# Changing an antibody Fv against a plasmid maintenance system killer

The target is the plasmid maintenance system killer from an unclassified Aureimonas: MDIASIRHKALQDFAQTGRSKGLPGNLVGRLRNMLAYLNAIVTTEELKLPPNFGAHQLGGDRAGIWSLTLTKNWRMTFCINEALEIEDLDLEDYH

The starting Fv is: VH: EVQLVQSGAEVKKPGSSVKVSCKASGYTFTSYFINWVRQAPGQGLEWMGEILPNLGLKFYAQKFQGRVTITADKSTSTAYMELSSLRSEDTAVYYCARDLNIASDSKALDYWGQGTTVTVSS VL: DIQMTQSPSSLSASVGDRVTITCRISENVDNAVAWYQQKPGKAPKLLIYAADNLEDGVPSRFSGSGSGTDFTLTISSLQPEDFATYYCQHNEGTRLTFGQGTKLEIK

Backbone model:
């Protein structure tokens, strides 16, 4: 899927350049691999294929937002639009 | 079928630069990392760097930092590796290869170009 | 830095033999190991990814095992076309490192 927008500034810089300033150092390899997977898939159903991603949609006031597990404390979140593009890609500290 | 077709052999003088091309077909070029790996005569494999063309996300091996430039042209589905300030030790076969893009933290290069021989001699 | 040692550097074996090649890594890399076959004058060919997954189109006589620091490529019944150099590869994040290779001679 194309990544149409990235909300997190340090993640946006990482995705464009590979520079990891402003990111937890232990996330860099997983971020690289997760971005590559998101780029390679073509259907929403493929989000759930890796068991270690914990892919699910949030509820309540965040209904429809997808969440993937980076670590116990970090999530990658995003929306998927009608064109099957990823929007508002973000990193969230889950504390 | 996935194919990676590289540019032809080159003979270069020390101090010059070389730019090797890698044209991809049979898959969505922009969605997979392209890696560059070289092999000196009688030696093993040495990773040089990679690019994800859709994002421009790039990583270089520390040994080549400052001498290597990896780029991609999405309109022609072609990746490029440019190595500058060439030395005789840069004589090698240069390969492009596609990363499998598996969801784990491991990397694997599932399709390889045919290789490009670069000879650096005075 | 992570050190990677591939053993043996070379070996000779007969058709039908079981062959084992090992790759030892100085730190735990979980399952981040791949194996490649390279024939003279050819590009490497992926055999095994993520330690033990057989790449599509690779004969089932090839298998991979191991986790953490010690990894093994096994050829269960050696064939004449298996004459090649074999490489293990690991990655730490984005960086790839290849073993020095094992030259397998069929005799």
């Amino acid at each position: 899927m194309d990544i149409a927008s990235i909300r997190h500034k340090a993640l946006q810089d990482f995705a464009q350049t590979g520079r990891s300033k402003g990111l937890p150092g232990n996330l860099v390899g997983r971020l690289r691999n997760m971005l590559a997977y998101l780029n390679a898939i073509v259907t929403t159903e493929e989000l759930k294929l890796p068991p270690n991603f914990g892919a699910h949609q949030l509820g309540g006031d965040r209904a429809g937002i997808w969440s993937l597990t980076l670590t116990k404390n970090w999530r990658m979140t995003f929306c998927i639009n009608e064109a099957l593009e990823i929007e508002d890609l973000d990193l969230e500290d889950y504390h | 079928e996935v194919q990676l077709v590289q540019s032809g052999a080159e003979v270069k003088k020390p101090g010059s630069s070389v730019k090797v091309s890698c044209k991809a077909s049979g898959y969505t070029f922009t969605s997979y990392f392209i890696n560059w790996v070289r092999q000196a005569p009688g030696q093993g494999l040495e990773w040089m760097g990679e690019i994800l063309p859709n994002l421009g996300l790039k990583f270089y091996a520390q040994k080549f930092q400052g001498r290597v430039t990896i780029t991609a042209d999405k309109s022609t589905s072609t990746a490029y590796m440019e190595l500058s300030s060439l030395r005789s030790e840069d004589t090698a076969v240069y390969y492009c290869a596609r990363d499998l893009n598996i969801a784990s933290d491991s990397k694997a290069l599932d399709y390889w170009g045919q290789g490009t021989t670069v000879t650096v001699s005075s | 830095d992570i050190q990677m040692t591939q053993s043996p550097s070379s070996l000779s074996a007969s058709v039908g033999d079981r062959v084992t090649i090992t790759c030892r890594i100085s730190e735990n890399v979980d399952n981040a190991v791949a194996w490649y076959q390279q024939k003279p004058g050819k590009a490497p060919k992926l055999l095994i990814y993520a330690a033990d997954n057989l790449e599509d189109g690779v004969p089932s006589r090839f298998s991979g095992s191991g986790s953490g620091t010690d990894f093994t490529l096994t050829i269960s019944s050696l064939q004449p076309e298996d004459f090649a150099t074999y490489y293990c590869q690991h990655n730490e994040g984005t960086r790839l490192t290849f073993g020095q290779g094992t030259k397998l001679e069929i005799k």

The site is mostly helical, centred on target F14–G18 and V28–A40. Binder residues carry HC (heavy chain) or LC (light chain) and are numbered sequentially along each chain; unprefixed residues are the target's. Initially, HC E50 and HC D99 form salt bridges with R32, CDR-H2 covers F14 and A15, and CDR-H3 hydrogen-bonds to N33.

All structures are modelled, and all binding effects are computed from them rather than measured. Each variant is built on and compared with the incumbent, the best design so far.

## HC L57M, LC T94V

Does this pair favour binding or disfavour it?

Prediction: It strongly favours it and becomes the incumbent. In CDR-H2, HC M57 keeps leucine's contacts with F14 and A15, adds R32 and L35, and forms a backbone hydrogen bond with A15. Its flexible chain plausibly reaches further. LC V94 lies against R32 as threonine does, and the HC T30 backbone gains a hydrogen bond to N39. Neither change is tested alone.

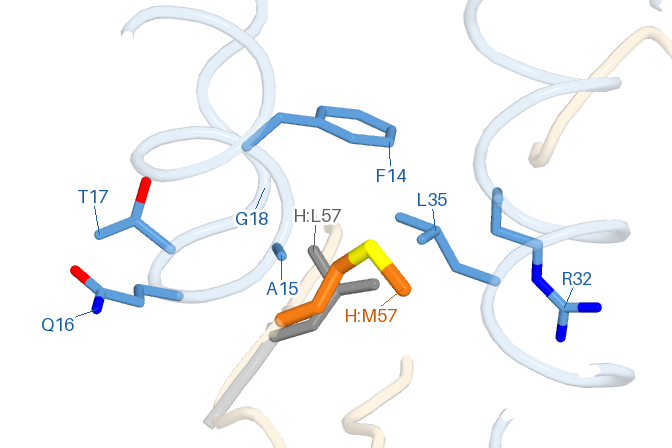
HC L57M near F14, A15, R32 and L35, with the old side chain gray, the new orange and target residues blue. Only one of the repeated predictions is pictured each time, with dashes for its possible hydrogen bonds; only those that persist from model to model count as bonds in the text.

## HC N101Q, LC G93D

Do these changes make a better binder?

Prediction: Yes, and both are kept. HC Q101 in CDR-H3 only grazes A36 and A40, like asparagine. LC D93 in CDR-L3 firms up a faint contact with G29, perhaps by filling space that glycine leaves empty.

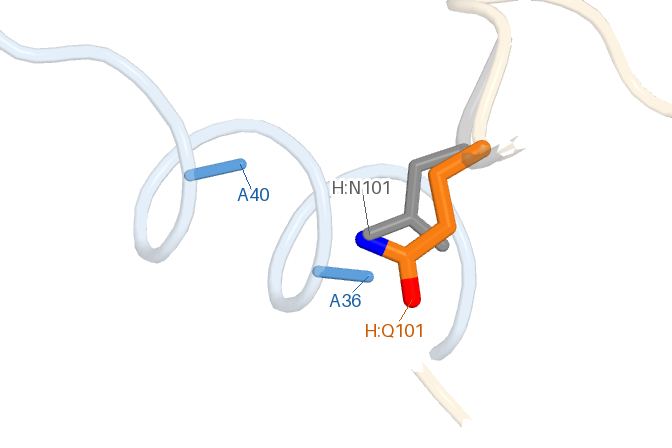
HC N101Q near A36 and A40.

## HC F59Y, HC A103S

Briefly, what do these changes do to binding?

Prediction: They impair it greatly. HC Y59 retains F14 and R32 but loses G18, while HC S103 leaves Y37 and P50 and only skims N33. The HC M57 backbone bond also disappears. Added hydroxyls may suit these packing surfaces poorly.

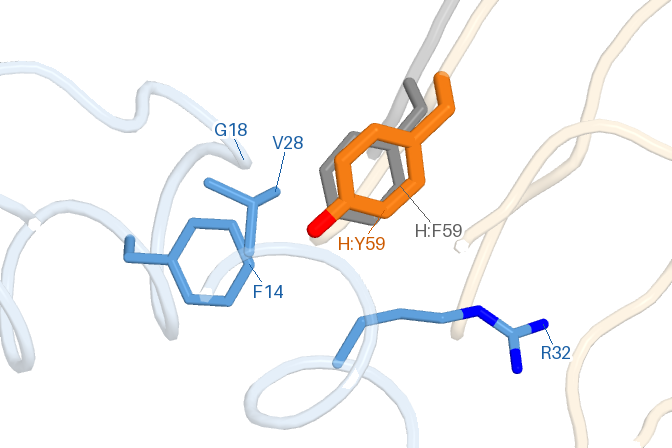
HC F59Y near F14, G18 and R32.

## HC D99S, HC Q101L, HC K107R

Does this variant outperform the incumbent?

Prediction: It does, and replaces it. HC S99 gives up the R32 salt bridge, but HC L101 settles against Y37 and A40, and this nonpolar packing may compensate. HC R107, like lysine, rests on R32 despite their like charges. LC V94 gains V28 as LC D93 loosens from G29.

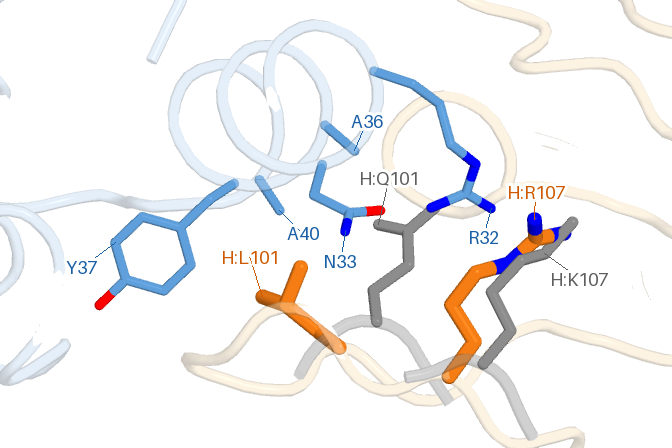
HC Q101L and HC K107R near R32, Y37 and A40.

## HC L55R, HC S99W

If I introduce these, does binding go down?

Prediction: Yes, sharply. No reliable bound arrangement emerges, so explanations are tentative. Arginine brings charge where HC L55 meets I3, A15 and N39, and tryptophan may crowd R32.

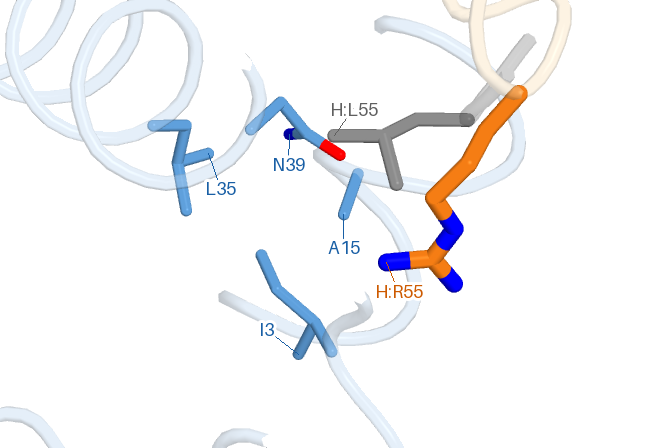
HC L55R near I3, A15 and N39.

## HC F33D, HC A103K, LC V94Q

Do these changes tend to improve or spoil binding?

Prediction: They spoil it badly, and the Fv cannot be placed with confidence. Three nonpolar side chains, together contacting V28, R32, A36 and P50, become polar or charged, which probably sacrifices packing.

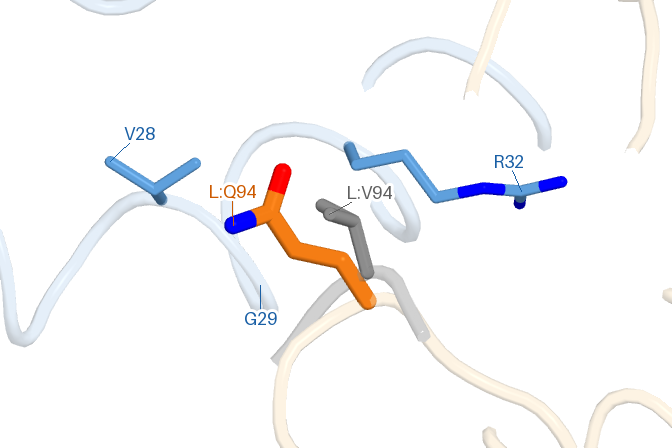
LC V94Q near V28, G29 and R32.

## HC M57F, HC K58R, HC S104T

Is binding favoured or disfavoured here?

Prediction: Strongly disfavoured. HC F57 keeps F14, A15 and L35 but loses R32 and the A15 backbone bond, suggesting that a rigid ring cannot follow methionine's path. HC R58 stays peripheral, LC V94 loses V28, and a new backbone hydrogen bond from HC T104 to N33 does not compensate.

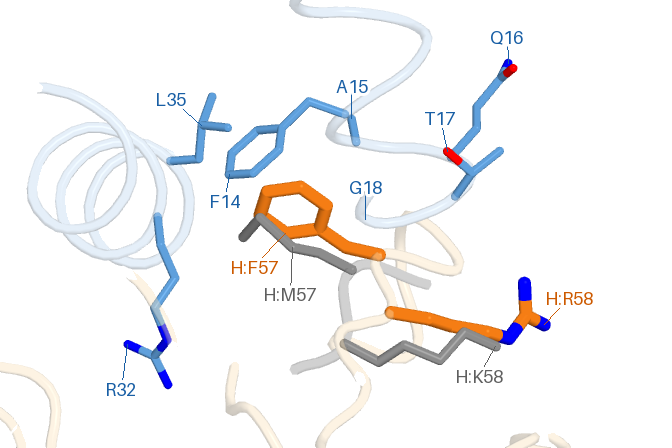
HC M57F and HC K58R near F14–G18, R32 and L35.

## HC L52M, HC L55S, HC M57I

Does this trio make a better binder?

Prediction: No, a far worse one, with no dependable pose. The replaced residues cover a largely nonpolar patch including I3, F14, A15, L35 and A36. Serine may be too small for it, and branched isoleucine may fit awkwardly.

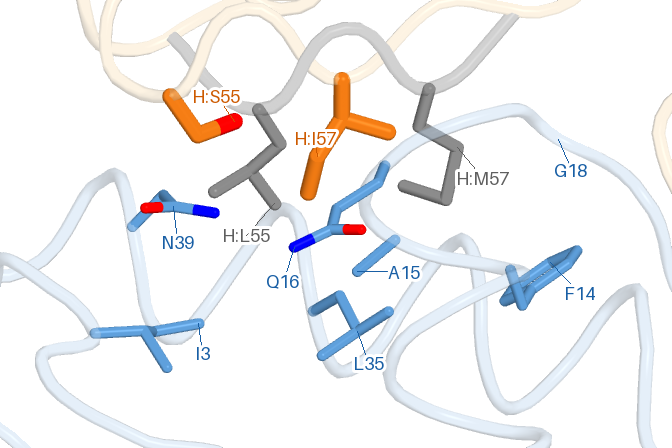
HC M57I and HC L55S near I3, F14, A15 and L35.

## HC F33K, HC L52F, HC G56A, LC D93G

In short, how does binding respond?

Prediction: It suffers greatly, and the new contacts are uncertain. HC K33 would put positive charge where phenylalanine lies against R32, while the larger HC F52 and HC A56 may crowd the interface.

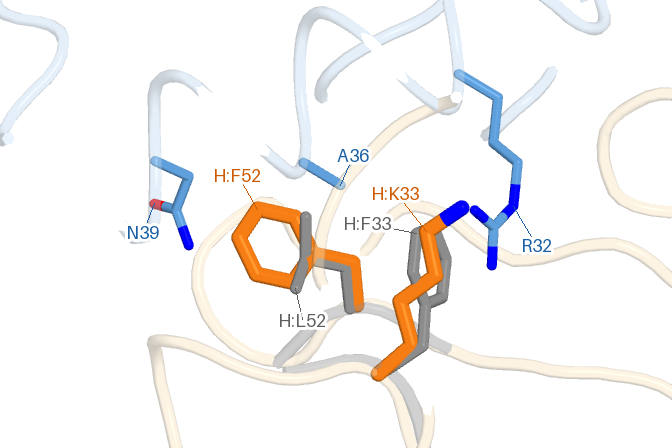
HC F33K and HC L52F, laid onto the incumbent's pose, near R32, A36 and N39.

## HC L52I, HC G56N, HC A103S, LC D93T

Is it fair to say this variant beats the incumbent?

Prediction: No, it falls far short and finds no convincing placement. Packing by HC L52 on A36 and HC A103 on P50 is at risk, but the contacts cannot identify a cause.

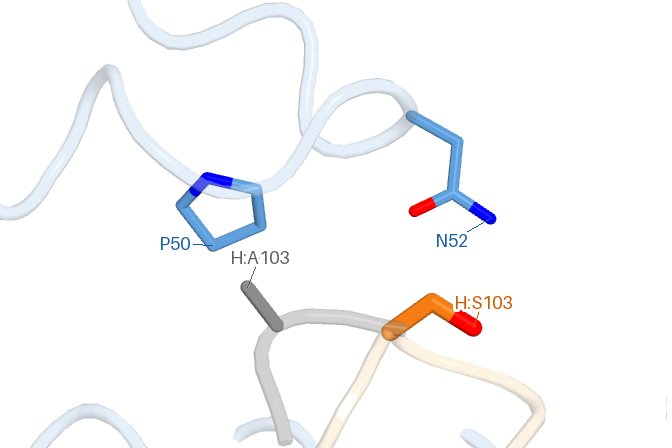
HC A103S near P50 and N52.

## HC S31N, HC S99D, HC L101Q, HC I102P

So if I make these four changes, does binding drop?

Prediction: No, it rises, and all four carry forward. HC N31 in CDR-H1 adds a hydrogen bond to N39, and HC D99 restores the R32 salt bridge. HC Q101 has no stable contact, but HC P102 takes over A40. HC A103 trades P50 for N33 and A36, and HC D105 trades an R30 salt bridge for an N33 hydrogen bond. The gain plausibly comes from pairing polar groups while keeping A40 covered.

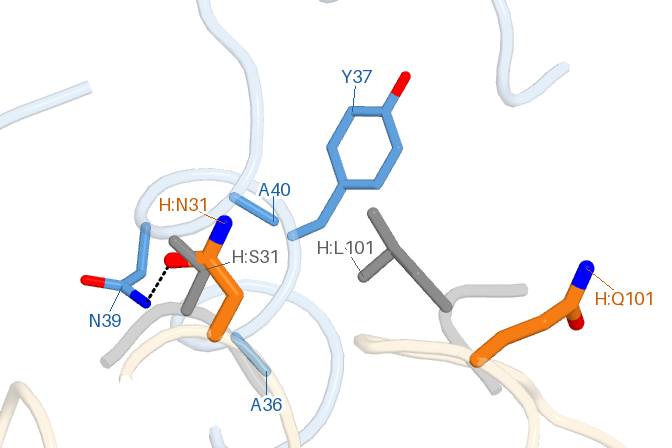
HC S31N and HC L101Q near Y37, N39 and A40.

## HC G56F, LC D93L

Would this pair improve binding or spoil it?

Prediction: It spoils it severely. Both new side chains merely brush the target, yet HC M57 loses R32 and its backbone bond, and HC P102 shifts from A40 to N33. Glycine may permit a CDR-H2 shape that larger residues disturb.

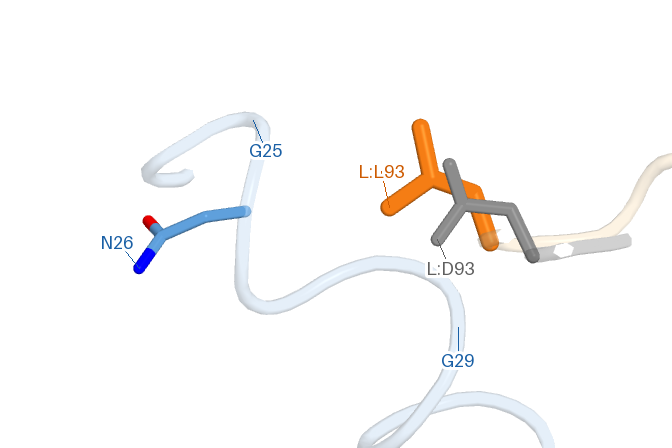
LC D93L near G25, N26 and G29.

## HC N31A, HC M57L

Do these changes favour binding or disfavour it?

Prediction: They disfavour it. HC A31 lacks the amide that bonds to N39. HC L57 keeps F14, A15, L35 and the backbone bond but misses R32. Either loss could matter.

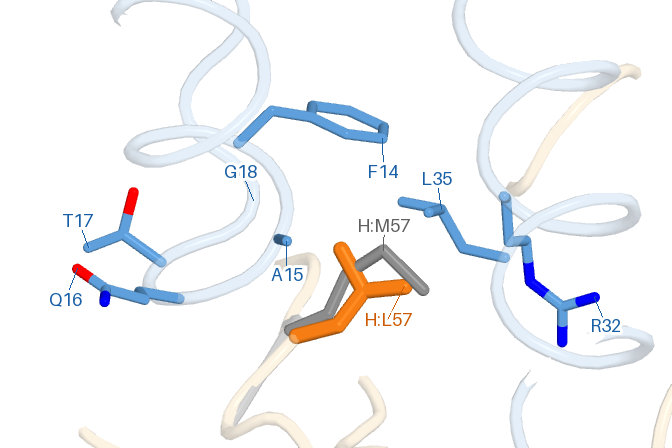
HC M57L near F14, A15, R32 and L35.

## HC E50G, HC L52S, HC L55G, HC G56Y

Is the result a better binder?

Prediction: No, a much worse one, whose pose is unresolved. The changes remove a salt-bridge partner of R32 and the leucines against A36 and N39, probably stripping away much of CDR-H2's grip.

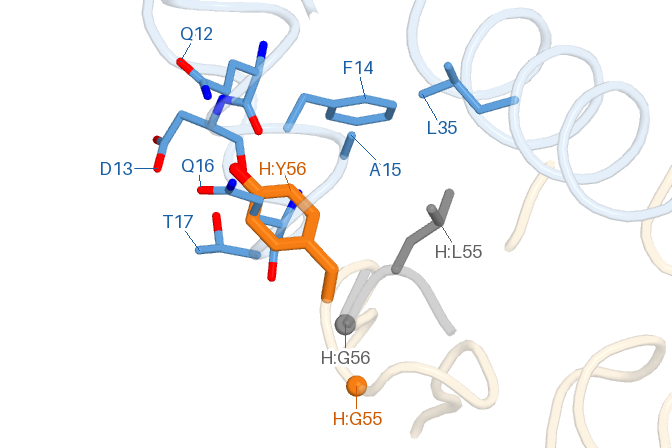
HC G56Y and HC L55G, laid onto the incumbent's pose, near Q12–T17 and L35.

## HC N31A, HC L55F

Briefly, what is the effect on binding?

Prediction: A large loss. HC F55 adds I3, but HC A31 forfeits the N39 hydrogen bond, HC M57 loses R32, and CDR-H3 loses packing on N33 and A40. The bulky ring may displace its neighbours.

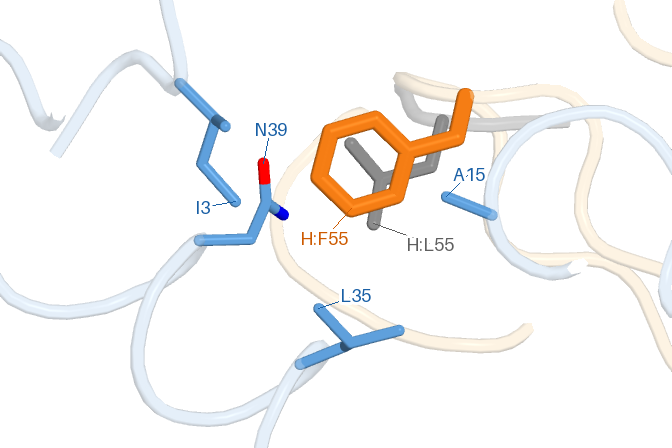
HC L55F near I3, L35 and N39.

## HC N31F, HC F33M, HC L55A, HC D99Y

Does this combination outperform the incumbent?

Prediction: No, it underperforms heavily and yields no trustworthy complex. It removes an amide and a leucine from N39, and a ring and a negative charge from R32, probably weakening both anchors.

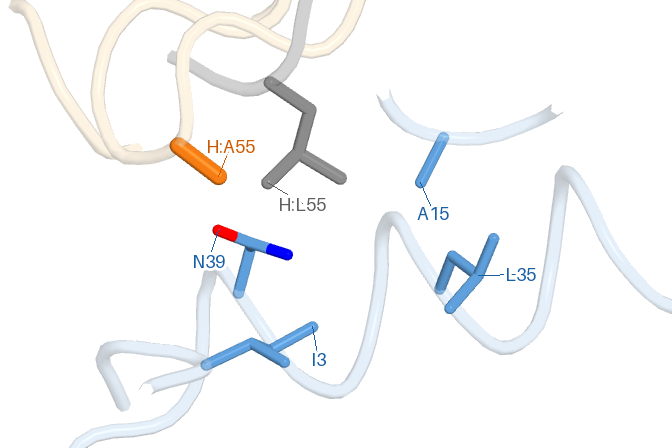
HC L55A near I3, A15 and N39.

## HC L52M, HC N54D

If I introduce this pair, does binding fall?

Prediction: Yes, it drops. HC M52 keeps A36 and adds N39, and HC D54 preserves asparagine's hydrogen bond to N39. The cost may be indirect, since HC N31 loses its own N39 bond and HC P102 leaves A40.

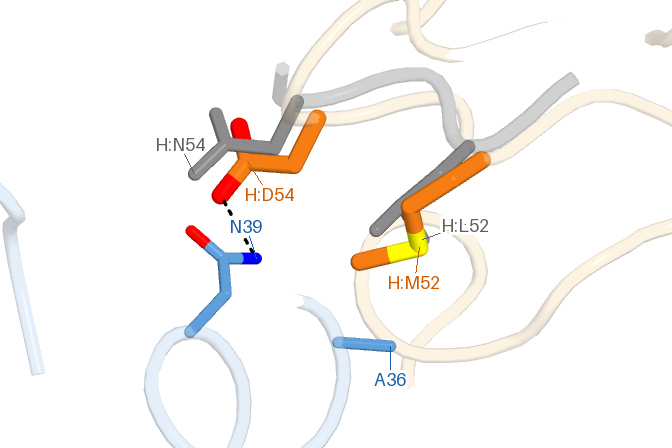
HC L52M and HC N54D near A36 and N39.

## The resulting design and what the target wants

The best design, predicted to bind far better than the start and with a confidently modelled interface, carries HC S31N, HC L57M, HC N101Q, HC I102P, HC K107R, LC G93D and LC T94V.

Its sequence is: VH: EVQLVQSGAEVKKPGSSVKVSCKASGYTFTNYFINWVRQAPGQGLEWMGEILPNLGMKFYAQKFQGRVTITADKSTSTAYMELSSLRSEDTAVYYCARDLQPASDSRALDYWGQGTTVTVSS VL: DIQMTQSPSSLSASVGDRVTITCRISENVDNAVAWYQQKPGKAPKLLIYAADNLEDGVPSRFSGSGSGTDFTLTISSLQPEDFATYYCQHNEDVRLTFGQGTKLEIK

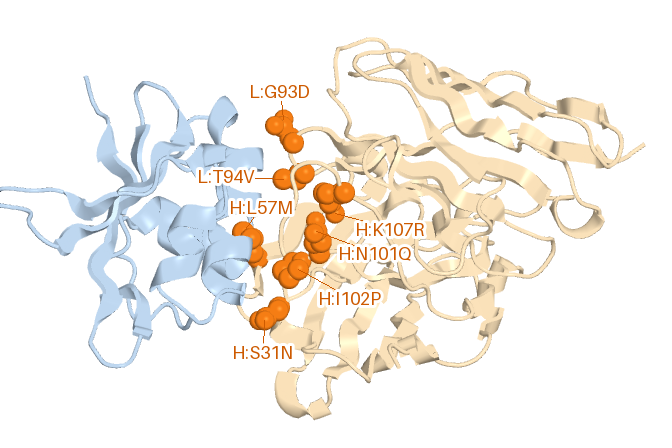
The final complex, with the target pale blue, the binder pale orange and changed side chains as orange spheres.

Because the changes come in groups, preferences at single positions are inferences. The predictions favour surrounding R32 with acids at HC E50 and HC D99, although serine is tolerated at the latter, and with nonpolar packing from HC F33, HC F59 and LC V94. They favour flexible HC M57 spanning F14, A15, R32 and L35, supported by HC L52, HC L55 and HC G56. Neutral amides at HC N31 and HC N54 suit N39, while compact HC P102 and HC A103 suit the helix face from N33 to A40.

They disfavour variants that put polar or charged groups at the nonpolar positions, replace HC G56, reshape the CDR-H2 leucines or put an aromatic ring at HC position 99.